# Reading a nanobody interface on a STAS domain, mutant by mutant

The target is a STAS domain-containing protein from Amycolatopsis: MSSREAAVQDTSIPTGPGLRIADLTGTSGIRVVGVIDPSTRSIWEQRLDVLVGAGGGTIDLSRLAFADVRGVSALVDAAHRVRPPRSLTVRHAPESVRKVLRLFWAEEYMNLLNEGMRPR

The starting binder is a nanobody (VHH): EVQLVESGGGLVQPGRSLTLSCAASGFAVSGALMTWYRQAPGKQRELVAFIVGGSIGYADSVKGRFTISRDNAKNSIYLQMNSLRPEDTALYYCAAIDMSVDWDENVYEYWGQGTQVTVSS

Computed backbone of the complex, before any changes:
């Protein structure tokens, strides 16, 4: 074994995946685990395409630590591609997702999270 | 058998530093979503910091003061907490999801028992 690990290998140490996605049982949908950022974007977008093709469903974000703006944008775009009366719904969205939706996609915040305000 | 053991909590004065450790067994931290959470009495548990793959993130309330790190050789993660404030008083938990095993719809999240951090004069 070479003794050069400290000098050469700081960026080459292998790490596991940053995002994994499982299908829900008994309903159409997915559970999302990890982070959505540039390093995981292709996995996220591919899986959203599959869910749209299946007619929508539930996205469980209870194990999502973070999503960037591009990741939330992809979710919004997927939701628009599902044809009524089918839909995408999101459960347990973390604050990173909620903040971006409130800022840039207020109507979708209401529809995706089912957190609309009742009339006064 | 998966275990997470936190240590390093204690009573400290405001402005001081503390390092929390979380030693993992039964899985490799390098292949896991590792998260520090905290919960103060009467408050909801909140995410403090995470590390997964090559990504690190922090809650806004601790950015610039706290640093998460991972030591794969010791199979441990750490939380360096600088410039501690009374508001940082909480029970701190290490949590893990092993990303390297197959799981279906039942994603297990493992939790330690927590370590208490108290910041007061």
């Amino acid at each position: 074994m070479s003794s050069r690990e400290a000098a050469v290998q700081d960026t080459s140490i292998p790490t596991g995946p940053g995002l994994r996605i499982a299908d829900l049982t008994g309903t159409s949908g997915i559970r999302v685990v990890g982070v959505i950022d540039p390093s995981t974007r292709s996995i996220w977008e591919q899986r959203l395409d599959v869910l749209v093709g299946a007619g929508g469903g539930t996205i469980d974000l209870s194990r999502l630590a973070f999503a960037d703006v591009r990741g939330v944008s992809a979710l919004v775009d997927a939701a628009h591609r599902v044809r009524p009366p089918r839909s995408l719904t999101v459960r347990h969205a973390p604050e990173s997702v909620r903040k971006v939706l409130r800022l840039f996609w207020a109507e979708e915040y209401m529809n995706l999270l089912n957190e609309g305000m009742r009339p006064r | 058998e998966v275990q997470l053991v936190e240590s390093g909590g204690g009573l400290v004065q405001p402005g001081r530093s503390l390092t929390l450790s979380c030693a993992a067994s039964g899985f490799a931290v390098s292949g896991a979503l590792m998260t520090w959470y905290r919960q103060a009495p009467g408050k909801q548990r909140e995410l403090v910091a995470f590390i997964v793959g090559g990504s690190i993130g922090y809650a806004d309330s601790v950015k610039g003061r706290f640093t998460i790190s991972r030591d794969n050789a010791k199979n441990s993660i750490y939380l360096q907490m600088n410039s501690l404030r009374p508001e940082d008083t909480a029970l701190y938990y290490c949590a893990a999801i092993d990303m390297s095993v197959d799981w279906d719809e039942n994603v297990y999240e493992y939790w330690g028992q927590g370590t208490q951090v108290t910041v007061s004069s």

The site centres on target strand residues L19 to D23, R31 and V33, bordered by loops carrying I13 to G18, L24, T25, G34, V35, D37, R63, A65 and F66. It mixes hydrophobic patches with long, charged arginines. Numbering is sequential along each chain and follows no antibody scheme.

Nothing here is measured in a lab: both the structures and the effects of mutations are computed. Each mutant is built on, and compared with, the best design so far, called the template.

## 1. S30G

The predicted verdict on S30G is an equivalent binder. This CDR1 position hydrogen-bonds to target G16, backbone to backbone, and glycine keeps that bond. The serine hydroxyl seems dispensable, and the template stays as it is.

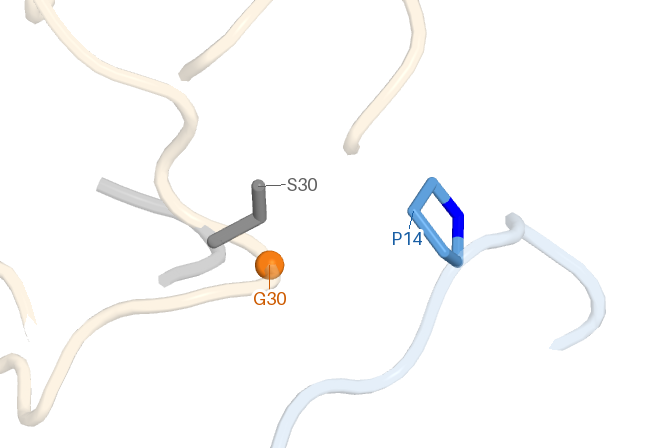
S30G near target P14, with the old side chain in gray, the new residue in orange and the target in blue. Here and below, any dashes link polar atoms that lie close in one sampled model; the text follows the consensus of the predictions, so the two can differ.

## 2. V52Y/E105L

In silico, V52Y/E105L should lower affinity sharply. In the template, CDR2 residue V52 rests against target G18 and V35, while E105 in CDR3 lies along target L24 and T25. The mutant cannot be placed reliably. Tyrosine may be too bulky for the valine's spot, but the two mutations cannot be separated.

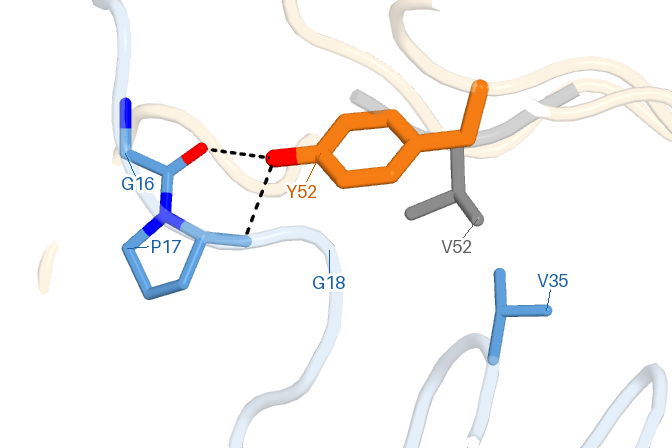
V52Y with target G16, P17, G18 and V35.

## 3. I97Y/S100F

The I97Y/S100F mutant is expected to lose much of its affinity. Binder I97 sits against target V33 and R63, whereas S100 only grazes target R20. Two new rings could crowd CDR3, though without a dependable bound structure, neither can be singled out.

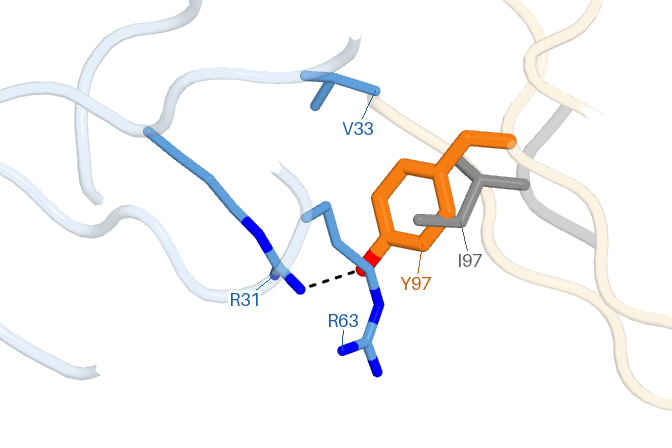
I97Y with target R31, V33 and R63.

## 4. L33P

For L33P, predicted affinity declines steeply, and no trustworthy binding mode emerges. This CDR1 leucine makes only glancing contact with target G34, R63 and A65, so lost contacts hardly explain the drop. Proline removes a backbone NH and restricts the chain, which may distort the nanobody itself.

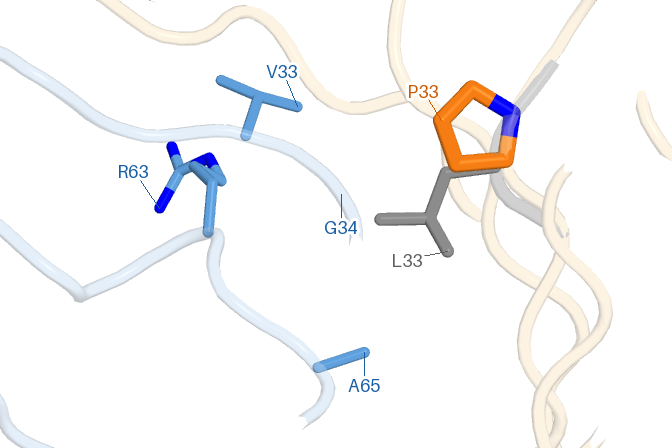
L33P laid onto the earlier design's pose, with target V33, G34, R63 and A65.

## 5. E105R

E105R comes out as an equivalent binder in the prediction and is not kept. The glutamate touches target L24 and T25 and has a backbone hydrogen bond with target R31, while arginine finds no lasting partner. The contacts do not explain why this costs so little.

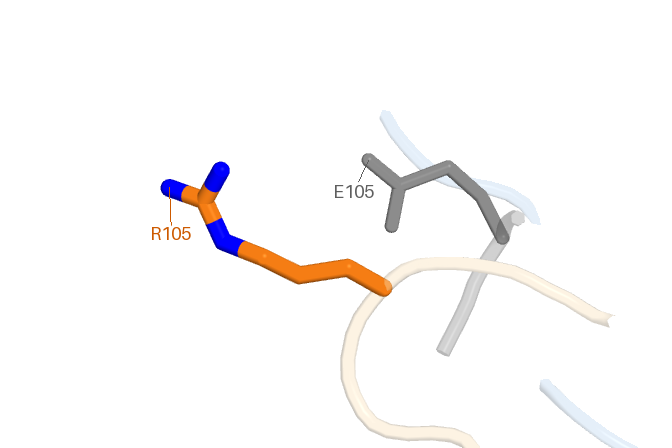
E105R, with the old binder laid onto the new pose.

## 6. D104L

By computation, D104L should raise affinity. The aspartate merely brushes target A22 and D23, but leucine settles against target R20 and V33. Binder I97 and V107 lose their contact with that valine. Leucine plausibly suits the nonpolar surface formed by a valine and an arginine's carbon stem, and D104L joins the template.

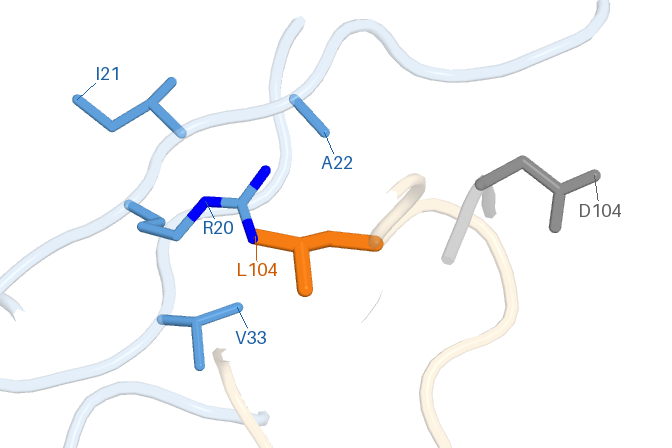
D104L with target R20, I21, A22 and V33, the old binder laid onto the new pose.

## 7. Y108E

The Y108E mutant is predicted to keep the template's affinity. Neither residue holds a stable contact with the target. The binder shifts, so its L33, L47 and I97 meet target G34, A65 and V33 respectively, while its F50 leaves target A65. These changes apparently balance, and the template is unchanged.

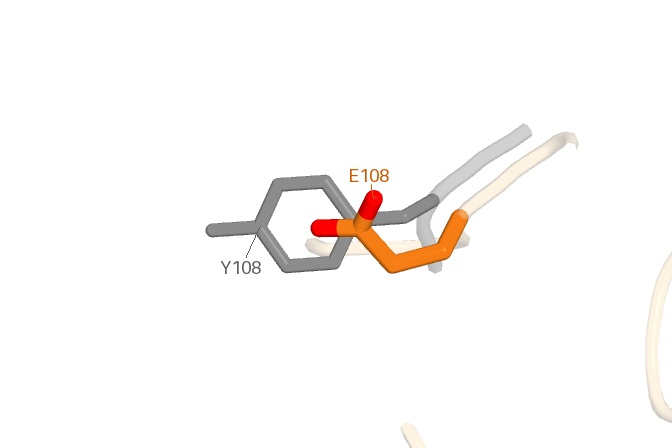
Y108E on the binder, with no target residue near enough to draw.

## 8. S30N/Y108E

For S30N/Y108E, modelled affinity improves. Binder N30 keeps the backbone bond with target G16 and adds a hydrogen bond to the backbone of target P14, while E108 still has no steady partner. Binder L47 gains contact with target A65, and binder I97 and V107 regain target V33. Since Y108E alone is neutral, the gain probably comes from asparagine's longer polar reach, alone or together with E108. Both mutations are carried forward.

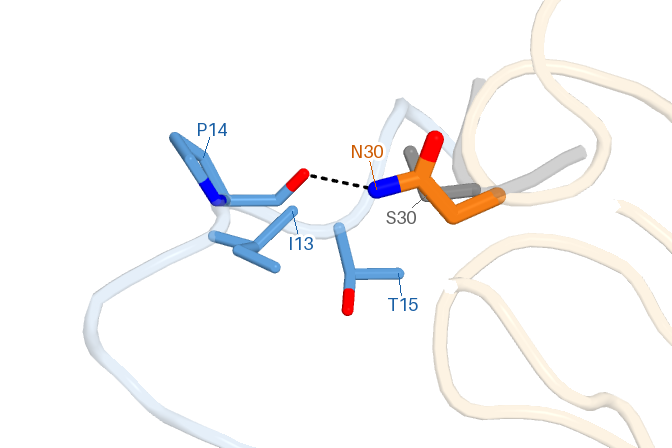
S30N with target I13, P14 and T15.

## 9. F50M

The computed verdict on F50M is a severely impaired binder. In the template, this CDR2 ring covers target V35, A65 and F66 and also meets target M1 and S3. The mutant has no reliable placement. Methionine is hydrophobic too, which suggests that the patch needs the flat, rigid shape of a ring.

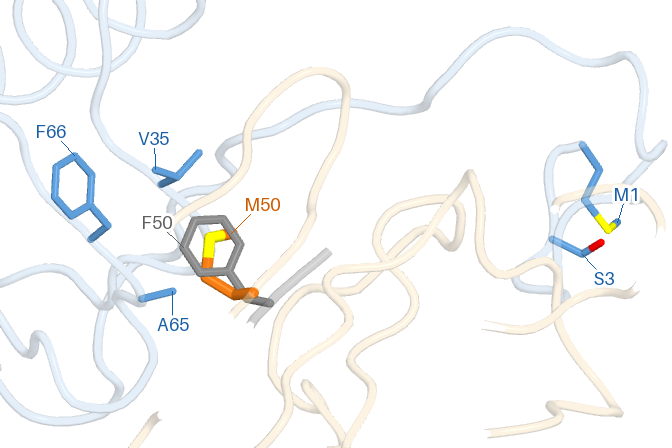
F50M with target M1, S3, V35, A65 and F66.

## 10. W103D

In silico, W103D should raise affinity. The tryptophan leans on target R20 and V33, whereas aspartate makes no persistent contact. The binder repositions: its L104 gains target R20, and its L33 and M99 reach target G34. In exchange, binder N30 loses its hydrogen bonds and F50 leaves target A65. Removing the bulky ring may let neighbouring CDR3 residues seat better. W103D enters the template.

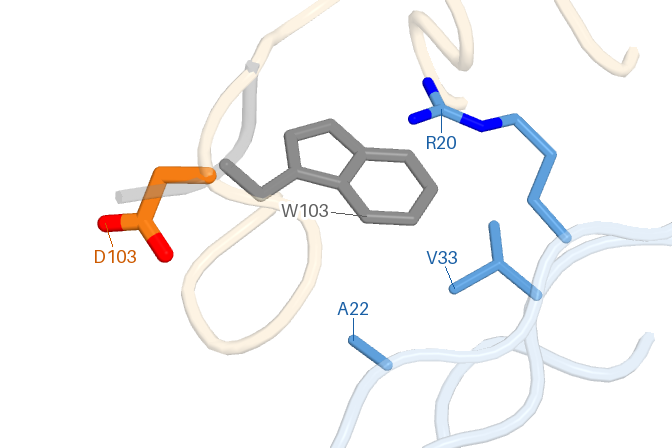
W103D with target R20, A22 and V33.

## 11. F50R

The F50R mutant is expected to lose a great deal of affinity. Arginine still reaches target V35 and F66, but binder S55 loses its hydrogen bond to target S39. Placing a charge against a hydrophobic patch is probably costly, even when the same residues touch.

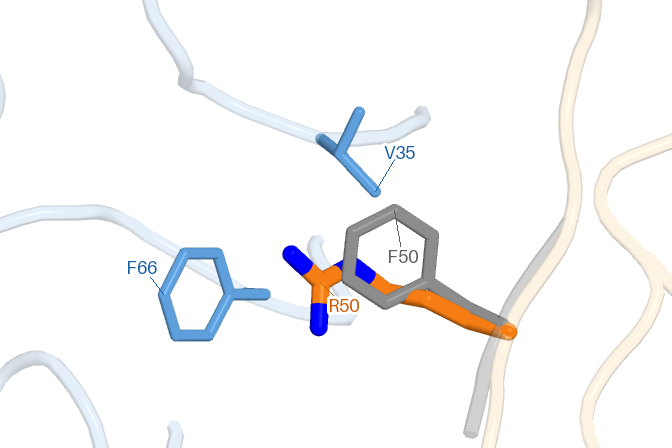
F50R with target V35 and F66.

## 12. I97L

For I97L, computed affinity falls heavily. Both isomers contact target R63, but binder L104 and V107 lose their backbone bonds to target R31. The salt bridge that binder E108 makes with target R63 in the current template also goes. Isoleucine's branch next to the backbone may brace CDR3 in its binding shape.

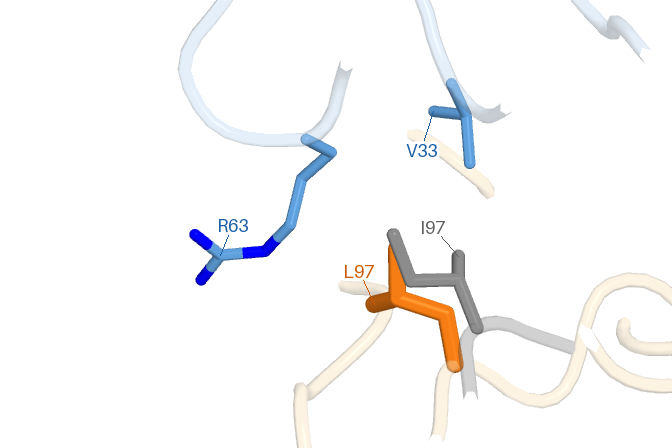
I97L with target V33 and R63.

## 13. N30Y/N106M

The prediction for N30Y/N106M is an impaired binder. Tyrosine keeps the asparagine's contact with target I13 and adds target P14, while methionine gives up a faint contact with target R31. Binder M99 and L104 pick up target G18 and I21 respectively, but binder V107 loses target V33. The contacts do not show which mutation is responsible.

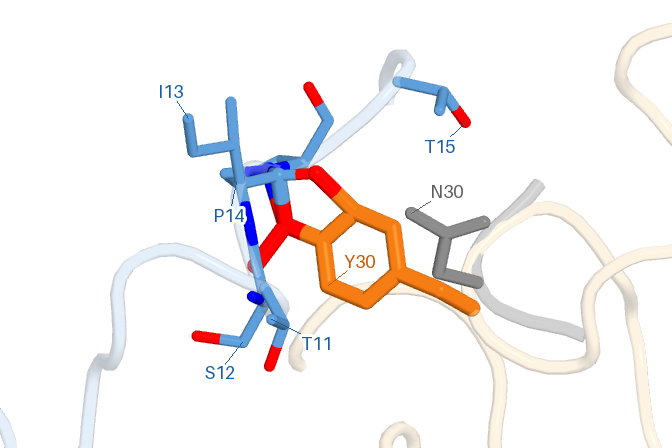
N30Y with target T11, S12, I13, P14 and T15.

## 14. F50I

By computation, F50I should lower affinity greatly. Isoleucine touches target V35 and A65 but lacks the ring's contact with target F66. Binder L33 and L47 lose contacts too, and L104 loses its backbone bond to target R31. Binder N30 recovers its hydrogen bonds without rescuing the mutant. Hydrophobicity alone again seems insufficient at position 50.

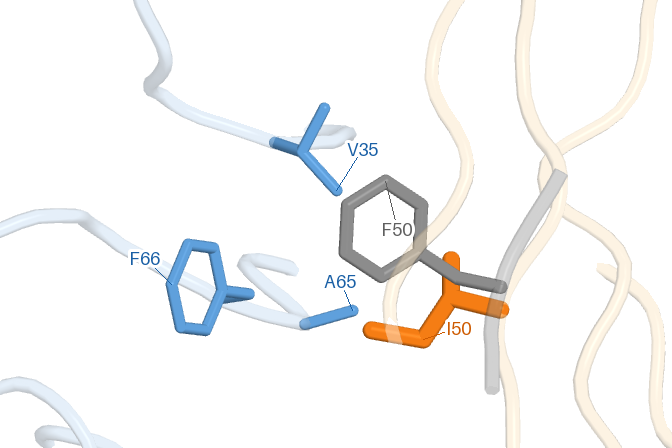
F50I with target V35, A65 and F66.

## 15. V101S

The V101S mutant is predicted to match the template and is not kept. This position binds target R20 through a backbone hydrogen bond that serine preserves, which likely explains the tolerance. The binder shifts and its E108 loses the salt bridge to target R63, so that bridge appears nonessential.

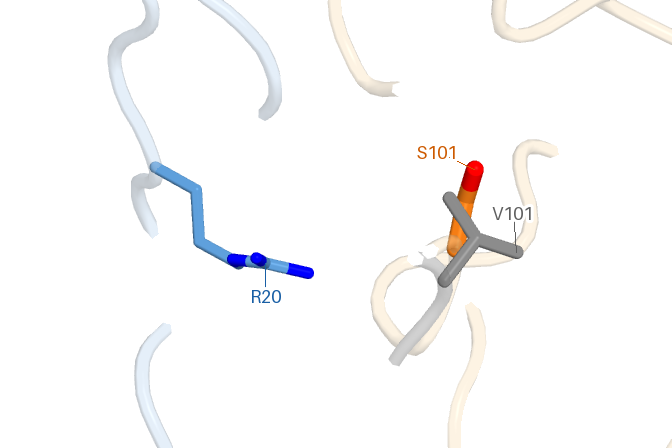
V101S with target R20.

## 16. F50I/S100D

For F50I/S100D, predicted affinity drops steeply. Position 50 trades target V35 and F66 for M1 and A65. Aspartate, like serine, only skims target R20, despite its complementary charge. In the shifted complex, binder N30 gains contacts, while V107 loses target R31 and V33. F50I alone causes a large drop, so S100D can only be said not to rescue it.

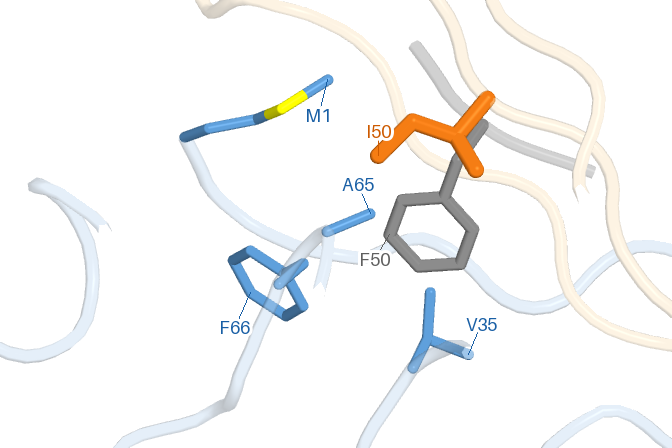
F50I with target M1, V35, A65 and F66.

## 17. N30I/V107L

The modelled verdict on N30I/V107L is an impaired binder. Isoleucine extends position 30's contact from target I13 to P14 and T15. Leucine keeps target V33 and the backbone bond to target R63, but loses the one to target R31. As the binder moves, it gains contacts near the target's N-terminus, while its L104 releases target R31 and its E108 and E109 release target R63. A loosened CDR3 is a plausible cause, though neither mutation is tested alone.

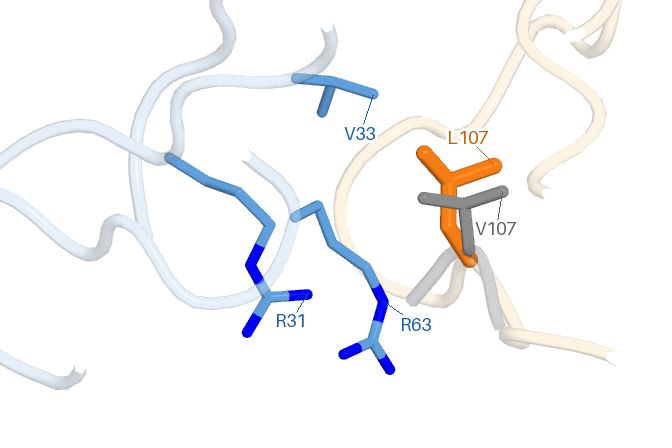
V107L with target R31, V33 and R63.

## 18. F50I/V107T

In silico, F50I/V107T should lower affinity sharply. Isoleucine again misses target F66. Threonine retains only the backbone bond to target R63, giving up the valine's packing and its bond to target R31. Binder L104, E108 and E109 also lose contacts as the pose shifts, although N30 regains its hydrogen bonds. F50I could account for the drop, leaving the effect of V107T unresolved.

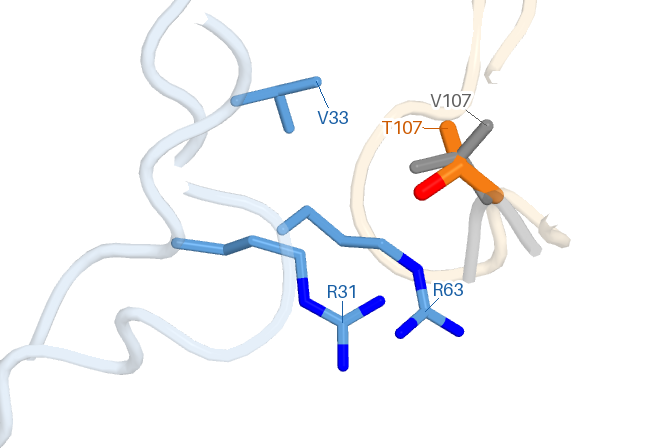
V107T with target R31, V33 and R63.

## What the predictions favor

The best design is S30N/W103D/D104L/Y108E, with a confidently modelled interface and far better predicted binding than the start: EVQLVESGGGLVQPGRSLTLSCAASGFAVNGALMTWYRQAPGKQRELVAFIVGGSIGYADSVKGRFTISRDNAKNSIYLQMNSLRPEDTALYYCAAIDMSVDDLENVEEYWGQGTQVTVSS

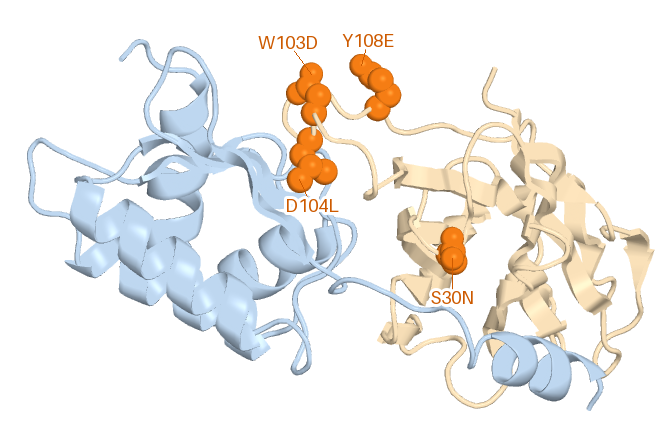
The final complex, with the target in pale blue, the binder in pale orange and the side chains that differ from the start as orange spheres.

The predictions favor phenylalanine at binder position 50, against target V35 and F66, and isoleucine at 97, beside target R63. They prefer leucine at 104, over target R20 and V33, with a small aspartate in place of tryptophan next door at 103. Asparagine is the favored residue at 30, although its advantage appears only alongside E108.

CDR3 also makes backbone hydrogen bonds to target R20, R31 and R63, and losing those to R31 often accompanies weaker predicted binding. Binder M99 and V52 supply further hydrophobic contact, though neither is tested alone. Positions 101, 105 and 108 tolerate the single substitutions tried.

The changes to avoid are methionine, arginine or isoleucine at 50, leucine at 97 and proline at 33. Large aromatics at 52, 97 and 100 are suspect, but only on the evidence of double mutants. Overall, the predictions favor an aromatic ring on the target's hydrophobic patch and a CDR3 shaped to keep its backbone against the site.